The starting design is an antibody Fv that sits on a patch made mostly of loops on its target, a DUF4399 domain-containing protein from Methylibium. All structures and binding outcomes here come from computation, and none has been measured.

Target: MSYRFALFLVSAVALSACVSKPPPGGNTPPSAAQGVYFIEPVDGSTVSSPVKVKFGLKGMTVRPAGELAEGTGHHHLLIDTAGPGQGNVIPADGSHLHFGKGQTETEVQLAPGSHVLKMQFADGLHQSYGEAMSASVRITVR

Starting design: VH: QITLKESGPTLVKPTQTLTLTCTVSGFSLTDYLVNWIRQPPGKALEWLGVIGLSGGPRYNAAFMSRLTITKDNSKNQVVLTMNNMDPVDTATYYCARMEAGMGVRLIDYWGQGTLVTVSS VL: DIQMTQSPSSLSASVGDRVTITCKASQDISYSLAWYQQKPGKAPKLLIYDATKRYTGVPDRFSGSGYGTDFTFTISSLQPEDIATYFCQQYESTPFTFGQGTKLEIK

Structure prediction before any mutation:
């Protein structure tokens, strides 16, 4: 049991109330333990098309695109591509699927053969949260 | 018809606070984001910030210490507040609509702009 | 911040001419680039998005090309009503940034 609460003794001093400006919004994930993972499919599995994909999430909240609150975002499914780095907009095309209404599952048509699926979490402007909020599985489609 | 209209024109003195109101029509602030952008005379446009669908803002770091963007969905109003104005802040200020969903990042409709002059 | 360098700053052309304006990004922005038209005293209008796609209602004499850092905007046959300032904008990342503009005149 090594859980330490930093109890900051705030001298309540006659400080002026500094409640005016919220901190600038950004594409920085919270510092808590967080991540994304595939609920389905299982890494290394053989599946039929259409492939059922279910997205798991820890430490952040799914919200629709256009909502810019800190700690929020939505899923993207990248098919056989690494995608852009943190802070860059994820493209919208056949290999970069957007789930901007906050969807957490989908079905995708894939050709037979080997595929790498990558889940990428991104903010309300579609900017990637980077590798800390990504996960990959390799599957074989029959 | 989609419109955005900035209040003003406005004359402010150095150190004063600027407040601009963007009134929108033909769309809902629950469905679209609104940006503030300015153009100093003879210079490129500068993006100031955007207010999200749920009221969370995103600011340009160059202005964030002086800048607040808020909105009132029921009044169809987006408000820019910029503290400690200086003559270099003289510019035409625009509000502009940004699409949500797949088109989030695309600014499609602009107001006509309002001149803000900062001088003694 | 991503800097957008637009050229030329001004341009004079005759009706019917092909007009070309360029934007260069200081880093790779993929296709995240828009082109706007602004007439004096009027609101800017979106013409081209995602580098190459015409916005709804935009005449087909307006086109865009490019990917990565180098982008081109073209008017295939200049019309009198095309007198305006044209500028590019990147939206790859915030802060969104703009080219300085190209003032287009009819000679």
């Amino acid at each position: 049991m090594s859980y330490r609460f930093a109890l900051f003794l705030v001298s309540a001093v006659a400080l002026s109330a500094c409640v005016s400006k919220p901190p600038p919004g950004g594409n920085t994930p919270p510092s808590a333990a967080q991540g994304v993972y595939f609920i389905e499919p299982v890494d290394g599995s053989t599946v039929s098309s259409p492939v059922k994909v279910k997205f798991g999430l820890k430490g952040m909240t799914v919200r629709p695109a256009g909502e810019l609150a800190e700690g929020t975002g939505h899923h993207h499914l990248l098919i056989d591509t690494a995608g852009p780095g943190q802070g860059n907009v994820i493209p919208a095309d056949g290999s970069h699927l957007h789930f901007g209404k906050g969807q957490t599952e989908t079905e995708v048509q894939l050709a037979p053969g080997s595929h790498v699926l990558k889940m990428q979490f991104a903010d309300g402007l579609h900017q990637s949260y980077g590798e800390a909020m990504s996960a990959s599985v390799r599957i074989t489609v029959r | 018809q989609i419109t955005l209209k900035e209040s003003g024109p406005t004359l402010v003195k150095p150190t004063q606070t600027l407040t601009l109101t963007c009134t929108v029509s033909g769309f809902s602030l629950t469905d679209y984001l609104v940006n503030w952008i300015r153009q100093p005379p003879g210079k490129a446009l500068e993006w100031l910030g955007v207010i999200g669908l749920s009221g969370g803002p995103r600011y340009n770091a160059a202005f964030m210490s002086r800048l607040t963007i808020t909105k009132d969905n029921s009044k169809n109003q987006v408000v820019l507040t910029m503290n400690n104005m200086d003559p270099v802040d003289t510019a035409t200020y625009y509000c502009a609509r940004m699409e949500a969903g797949m088109g989030v990042r695309l600014i499609d409709y602009w107001g006509q702009g309002t001149l803000v002059t900062v001088s003694s | 911040d991503i800097q957008m360098t637009q050229s030329p700053s001004s341009l004079s052309a005759s009706v019917g001419d092909r007009v070309t304006i360029t934007c260069k990004a200081s880093q790779d922005i993929s296709y995240s680039l828009a082109w706007y038209q602004q007439k004096p005293g009027k609101a800017p209008k979106l013409l081209i998005y995602d580098a190459t796609k015409r916005y709804t209602g935009v005449p087909d004499r307006f086109s865009g090309s490019g990917y990565g850092t180098d982008f081109t905007f073209t008017i295939s046959s200049l019309q009198p009503e095309d007198i305006a300032t044209y500028f590019c904008q990147q939206y790859e990342s915030t802060p969104f940034t703009f080219g300085q503009g190209t003032k287009l005149e009819i000679k």

Numbering runs sequentially along each chain. Heavy-chain Leu33, Leu53 and Ser54 cover the target loop from Gly66 to Leu68, while heavy-chain Arg58 forms a salt bridge with target Asp123. CDR-H3 reaches target Ala65, Val89, Leu125 and His126, and the light chain lies along target Asn88 to Ala92. Each trial is compared with the reference, the best design so far.

Problem: In CDR-H2, heavy-chain Ser54 rests on target Glu67, and heavy-chain Arg58 lies against target Gly25 and Gly26 while pairing with Asp123. Light-chain Tyr91 grazes target Val89. What happens with Ser54 to Asp, Arg58 to Pro and Tyr91 to Glu together?

Solution: The combination is expected to hurt, and no reliable pose emerges. Losing the salt bridge or placing an acid beside target Glu67 could be responsible, but this trial cannot separate the replacements.

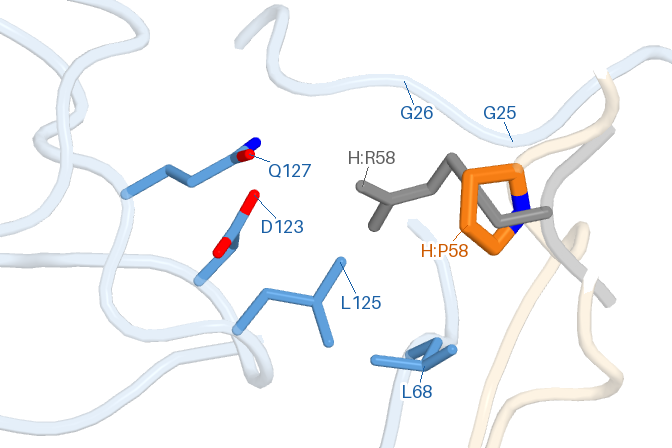
Heavy-chain Arg58 to Pro is overlaid on the reference pose near target Gly25, Gly26 and Asp123, with the old side chain gray, the new one orange and the target blue. Only one of the repeated predictions is pictured each time, with dashes for its possible hydrogen bonds; the text counts only contacts that most of the models share.

Problem: Heavy-chain Gly52, in CDR-H2, lightly touches target Gly66 and Leu68. How does Gly52 to Ile fare?

Solution: It is expected to hurt. The variant cannot be placed with confidence, though a branched side chain may crowd a spot where glycine lets the loops approach closely.

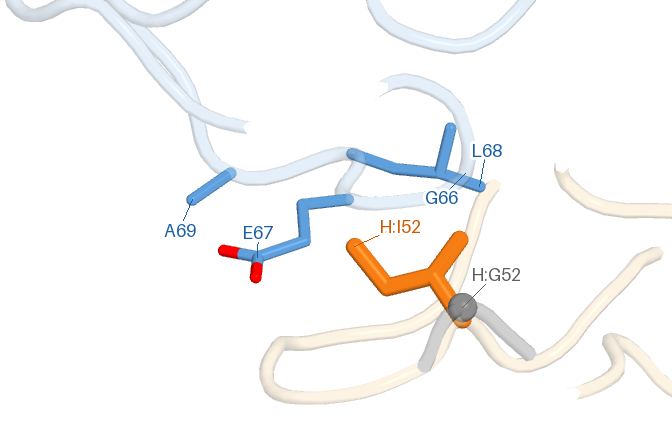
Heavy-chain Gly52 to Ile is overlaid on the reference pose beside target Gly66 and Leu68.

Problem: Heavy-chain Val104, in CDR-H3, sits against target Ala65 and Leu125. What does Val104 to Thr do?

Solution: Little change is expected. Threonine only brushes target His126, suggesting that valine's nonpolar contacts contribute little.

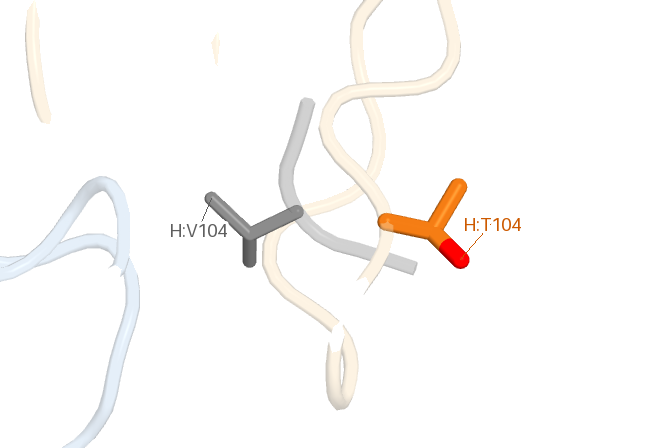
Heavy-chain Val104 to Thr is shown with the reference overlaid on the new pose.

Problem: Heavy-chain Leu33, in CDR-H1, contacts target Gly66 and Leu68. In CDR-H2, Gly56 skims target Leu68 and Tyr59 leans on target Pro24. What follows from Leu33 to Trp, Gly56 to Ile and Tyr59 to Leu?

Solution: Together they are expected to hurt, and the pose becomes uncertain. Extra bulk around target Leu68 is a plausible cause, although no single replacement can be blamed.

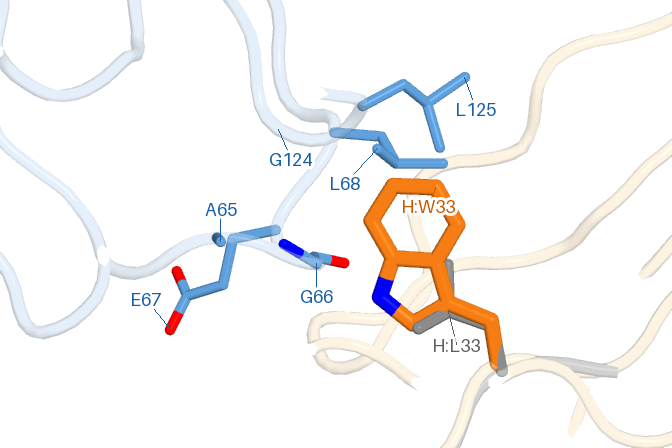
Heavy-chain Leu33 to Trp is overlaid on the reference pose near target Gly66 and Leu68.

Problem: Heavy-chain Gly52 grazes target Gly66 and Leu68, heavy-chain Arg58 pairs with target Asp123, and light-chain Ser93 just reaches target Gly87 and Gln127. What about Gly52 to Val, Arg58 to Leu and Ser93 to Gln?

Solution: This set is expected to hurt as well. There is no dependable pose to inspect, but crowding at position 52 and loss of the salt bridge are both candidates.

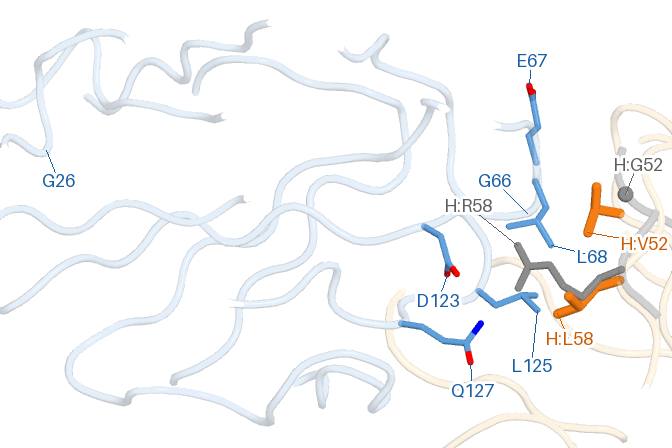
Heavy-chain Arg58 to Leu and Gly52 to Val appear with target Gly66, Leu68 and Asp123.

Problem: Light-chain Tyr31, in CDR-L1, lies against target Pro91 and hydrogen-bonds to the backbone of Ala92. How does Tyr31 to Ile compare?

Solution: Predicted binding stays about level. Isoleucine makes no lasting target contact, but heavy-chain Ser54 gains a hydrogen bond to target Glu67, which may offset the loss.

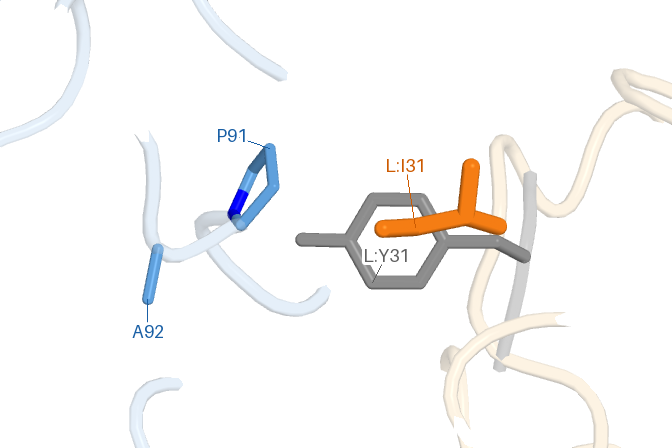
Light-chain Tyr31 to Ile appears beside target Pro91 and Ala92.

Problem: Heavy-chain Val104 still meets target Ala65 and Leu125 in the reference. What is the effect of Val104 to Pro?

Solution: It is expected neither to help nor to hurt. Proline has no consistent contact with the target, another sign that this side chain is dispensable.

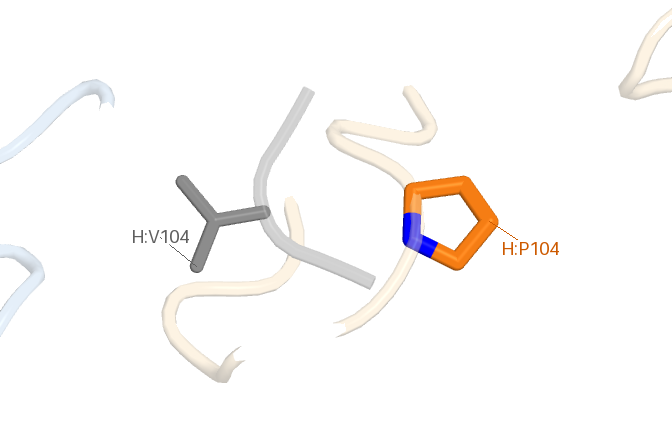
Heavy-chain Val104 to Pro is shown with the reference overlaid on the new pose.

Problem: Light-chain Ser93, in CDR-L3, makes glancing contact with target Gly87 and Gln127. What comes of Ser93 to Asn?

Solution: No clear difference is expected, so the starting design remains the reference. Asparagine hydrogen-bonds to target Asn88 and Gln127, but those bonds may only repay the cost of taking polar groups out of water.

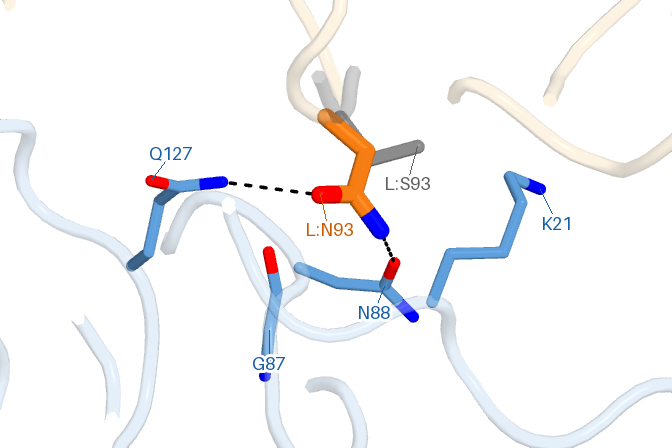
Light-chain Ser93 to Asn appears with target Gly87, Asn88 and Gln127.

Problem: Heavy-chain Ala100, in CDR-H3, only just reaches target Ala65. How does Ala100 to Val fare?

Solution: This replacement is expected to help, and it joins the reference. Valine settles against target Ala65 and Gly66, probably filling space that alanine leaves open. Hydrogen bonds also appear from heavy-chain Ser54 to target Glu67 and from the backbone of heavy-chain Gly103 to target His126.

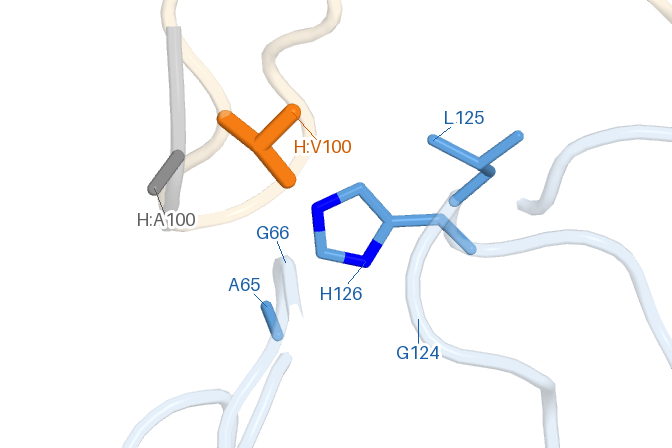
Heavy-chain Ala100 to Val appears with target Ala65, Gly66 and His126.

Problem: In the new reference, heavy-chain Val104 merely brushes target His126. What does Val104 to Ser do?

Solution: Predicted binding hardly moves, and valine stays. Serine makes the same faint contact. A backbone hydrogen bond to target His126 passes from heavy-chain Gly101 to Val100, and heavy-chain Met102 leaves target His98, apparently an even trade.

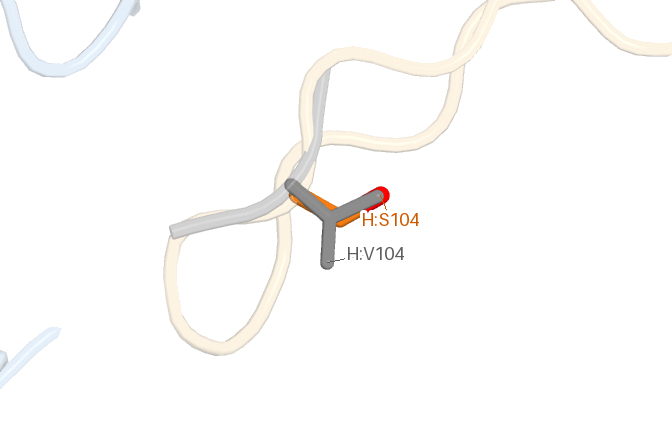
Heavy-chain Val104 to Ser is shown close up.

Problem: Heavy-chain Arg58 now touches target Gly26, pairs with Asp123 and hydrogen-bonds to Gln127. What happens with Arg58 to Thr alone?

Solution: It is expected to hurt badly, and the complex has no trustworthy pose. Short, neutral threonine cannot form the salt bridge and probably cannot reach arginine's partners. That loss may also have contributed in both earlier combinations that removed Arg58.

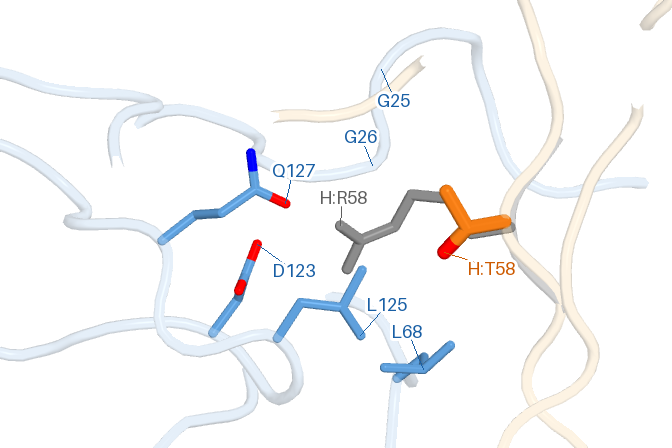
Heavy-chain Arg58 to Thr is overlaid on the reference pose near target Gly26, Asp123 and Gln127.

Problem: Heavy-chain Arg105, in CDR-H3, lies against target Val89, Leu125 and His126 and hydrogen-bonds to the Leu125 backbone. How does Arg105 to Pro compare?

Solution: Proline is expected to help greatly and is carried forward. It keeps only the contact with target Val89. Heavy-chain Val104 now meets Val89 too, light-chain Tyr31 hydrogen-bonds to target Asp93, and the backbone bond to target His126 moves from heavy-chain Gly101 to Val100. Meanwhile, heavy-chain Val100 and Met102 lose their packing against target Gly66 and His98, respectively. Contacts alone do not explain so large a gain. Proline may stiffen the loop in a useful shape, or spare a charge from sitting among nonpolar residues.

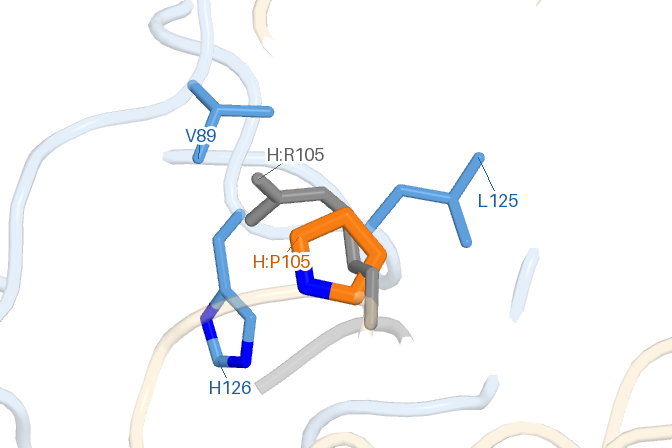
Heavy-chain Arg105 to Pro appears with target Val89, Leu125 and His126.

Problem: Heavy-chain Val104 now rests on target Val89. What is the effect of Val104 to Arg?

Solution: The expected result is much the same, so the reference holds. Arginine skims target His126, and light-chain Tyr31 gains a hydrogen bond to the backbone of target Ala92. Position 104 seems to tolerate even a large, charged residue.

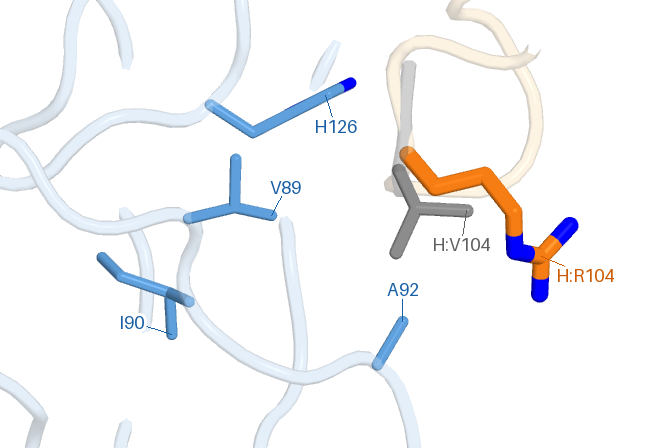
Heavy-chain Val104 to Arg appears with target Val89, Ala92 and His126.

Problem: Heavy-chain Gly101, in CDR-H3, lightly touches target His98. What comes of Gly101 to Thr?

Solution: Neither gain nor loss is expected, and glycine stays. Threonine touches target His98 just as lightly, so its side chain appears to find nothing to hold.

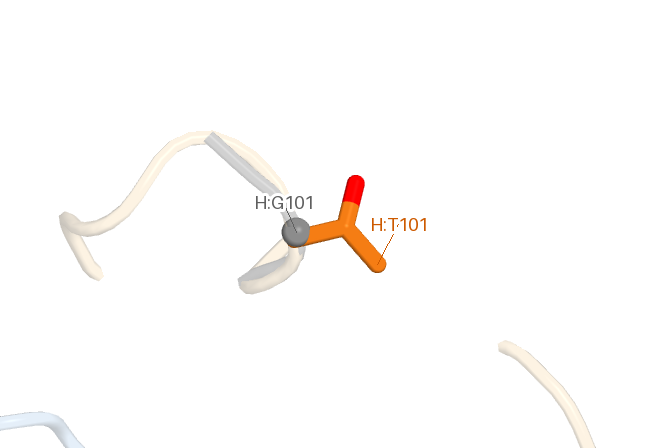
Heavy-chain Gly101 to Thr is shown close up.

Problem: Heavy-chain Pro57, in CDR-H2, grazes target Pro24 and Leu68. In CDR-L3, light-chain Glu92 lies against target Asn88 and shares a backbone hydrogen bond with Val89, while light-chain Ser93 brushes target Gly87, Asn88 and Gln127. What follows from Pro57 to Thr, Glu92 to Tyr and Ser93 to Asn?

Solution: The set is expected to help, and all three are kept. Light-chain Tyr92 retains glutamate's contacts and adds packing against target Pro84. Light-chain Asn93 hydrogen-bonds to target Asn88, Gln127 and the Gly87 backbone, and its neighbor Thr94 also bonds to Gln127. Heavy-chain Thr57 only skims target Leu68, and heavy-chain Val104 leaves target Val89. A closer fit along CDR-L3 is a plausible reason, but no replacement earns individual credit, and Asn93 alone made little difference earlier.

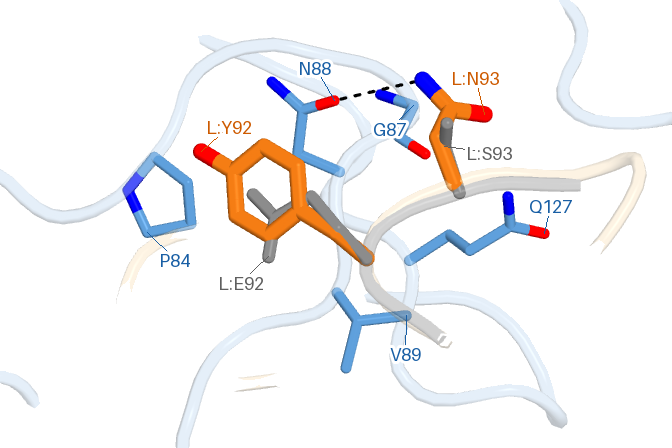
Light-chain Glu92 to Tyr and Ser93 to Asn appear with target Pro84, Gly87, Asn88 and Gln127.

The best design of the series carries heavy-chain Pro57 to Thr, Ala100 to Val and Arg105 to Pro, with light-chain Glu92 to Tyr and Ser93 to Asn. Its predicted binding is far better than the starting design's, and its interface is modelled with confidence.

Best design: VH: QITLKESGPTLVKPTQTLTLTCTVSGFSLTDYLVNWIRQPPGKALEWLGVIGLSGGTRYNAAFMSRLTITKDNSKNQVVLTMNNMDPVDTATYYCARMEVGMGVPLIDYWGQGTLVTVSS VL: DIQMTQSPSSLSASVGDRVTITCKASQDISYSLAWYQQKPGKAPKLLIYDATKRYTGVPDRFSGSGYGTDFTFTISSLQPEDIATYFCQQYYNTPFTFGQGTKLEIK

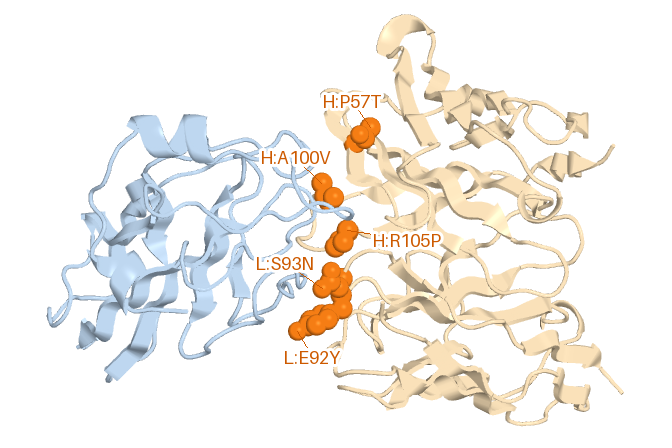
The whole complex shows the target in pale blue and the binder in pale orange, with side chains that differ from the start as orange spheres.

Against this target, the predictions favor a long, positive arginine at heavy-chain 58, reaching target Asp123 and Gln127. In CDR-H3 they favor compact nonpolar residues: valine at 100 against target Ala65, and proline rather than arginine at 105 against target Val89. Heavy-chain Leu33 and Leu53 remain over target Gly66, with heavy-chain Ser54 bonding to target Glu67. An aromatic residue at light-chain 92 and an amide at 93 are favored as part of a set with heavy-chain Thr57. Heavy-chain 104 accepts varied side chains, while heavy-chain 101 and light-chain 31 each tolerate the one alternative tried. The predictions argue against removing heavy-chain Arg58, against a bulky replacement for heavy-chain Gly52 and, less certainly, against adding other bulk around target Leu68.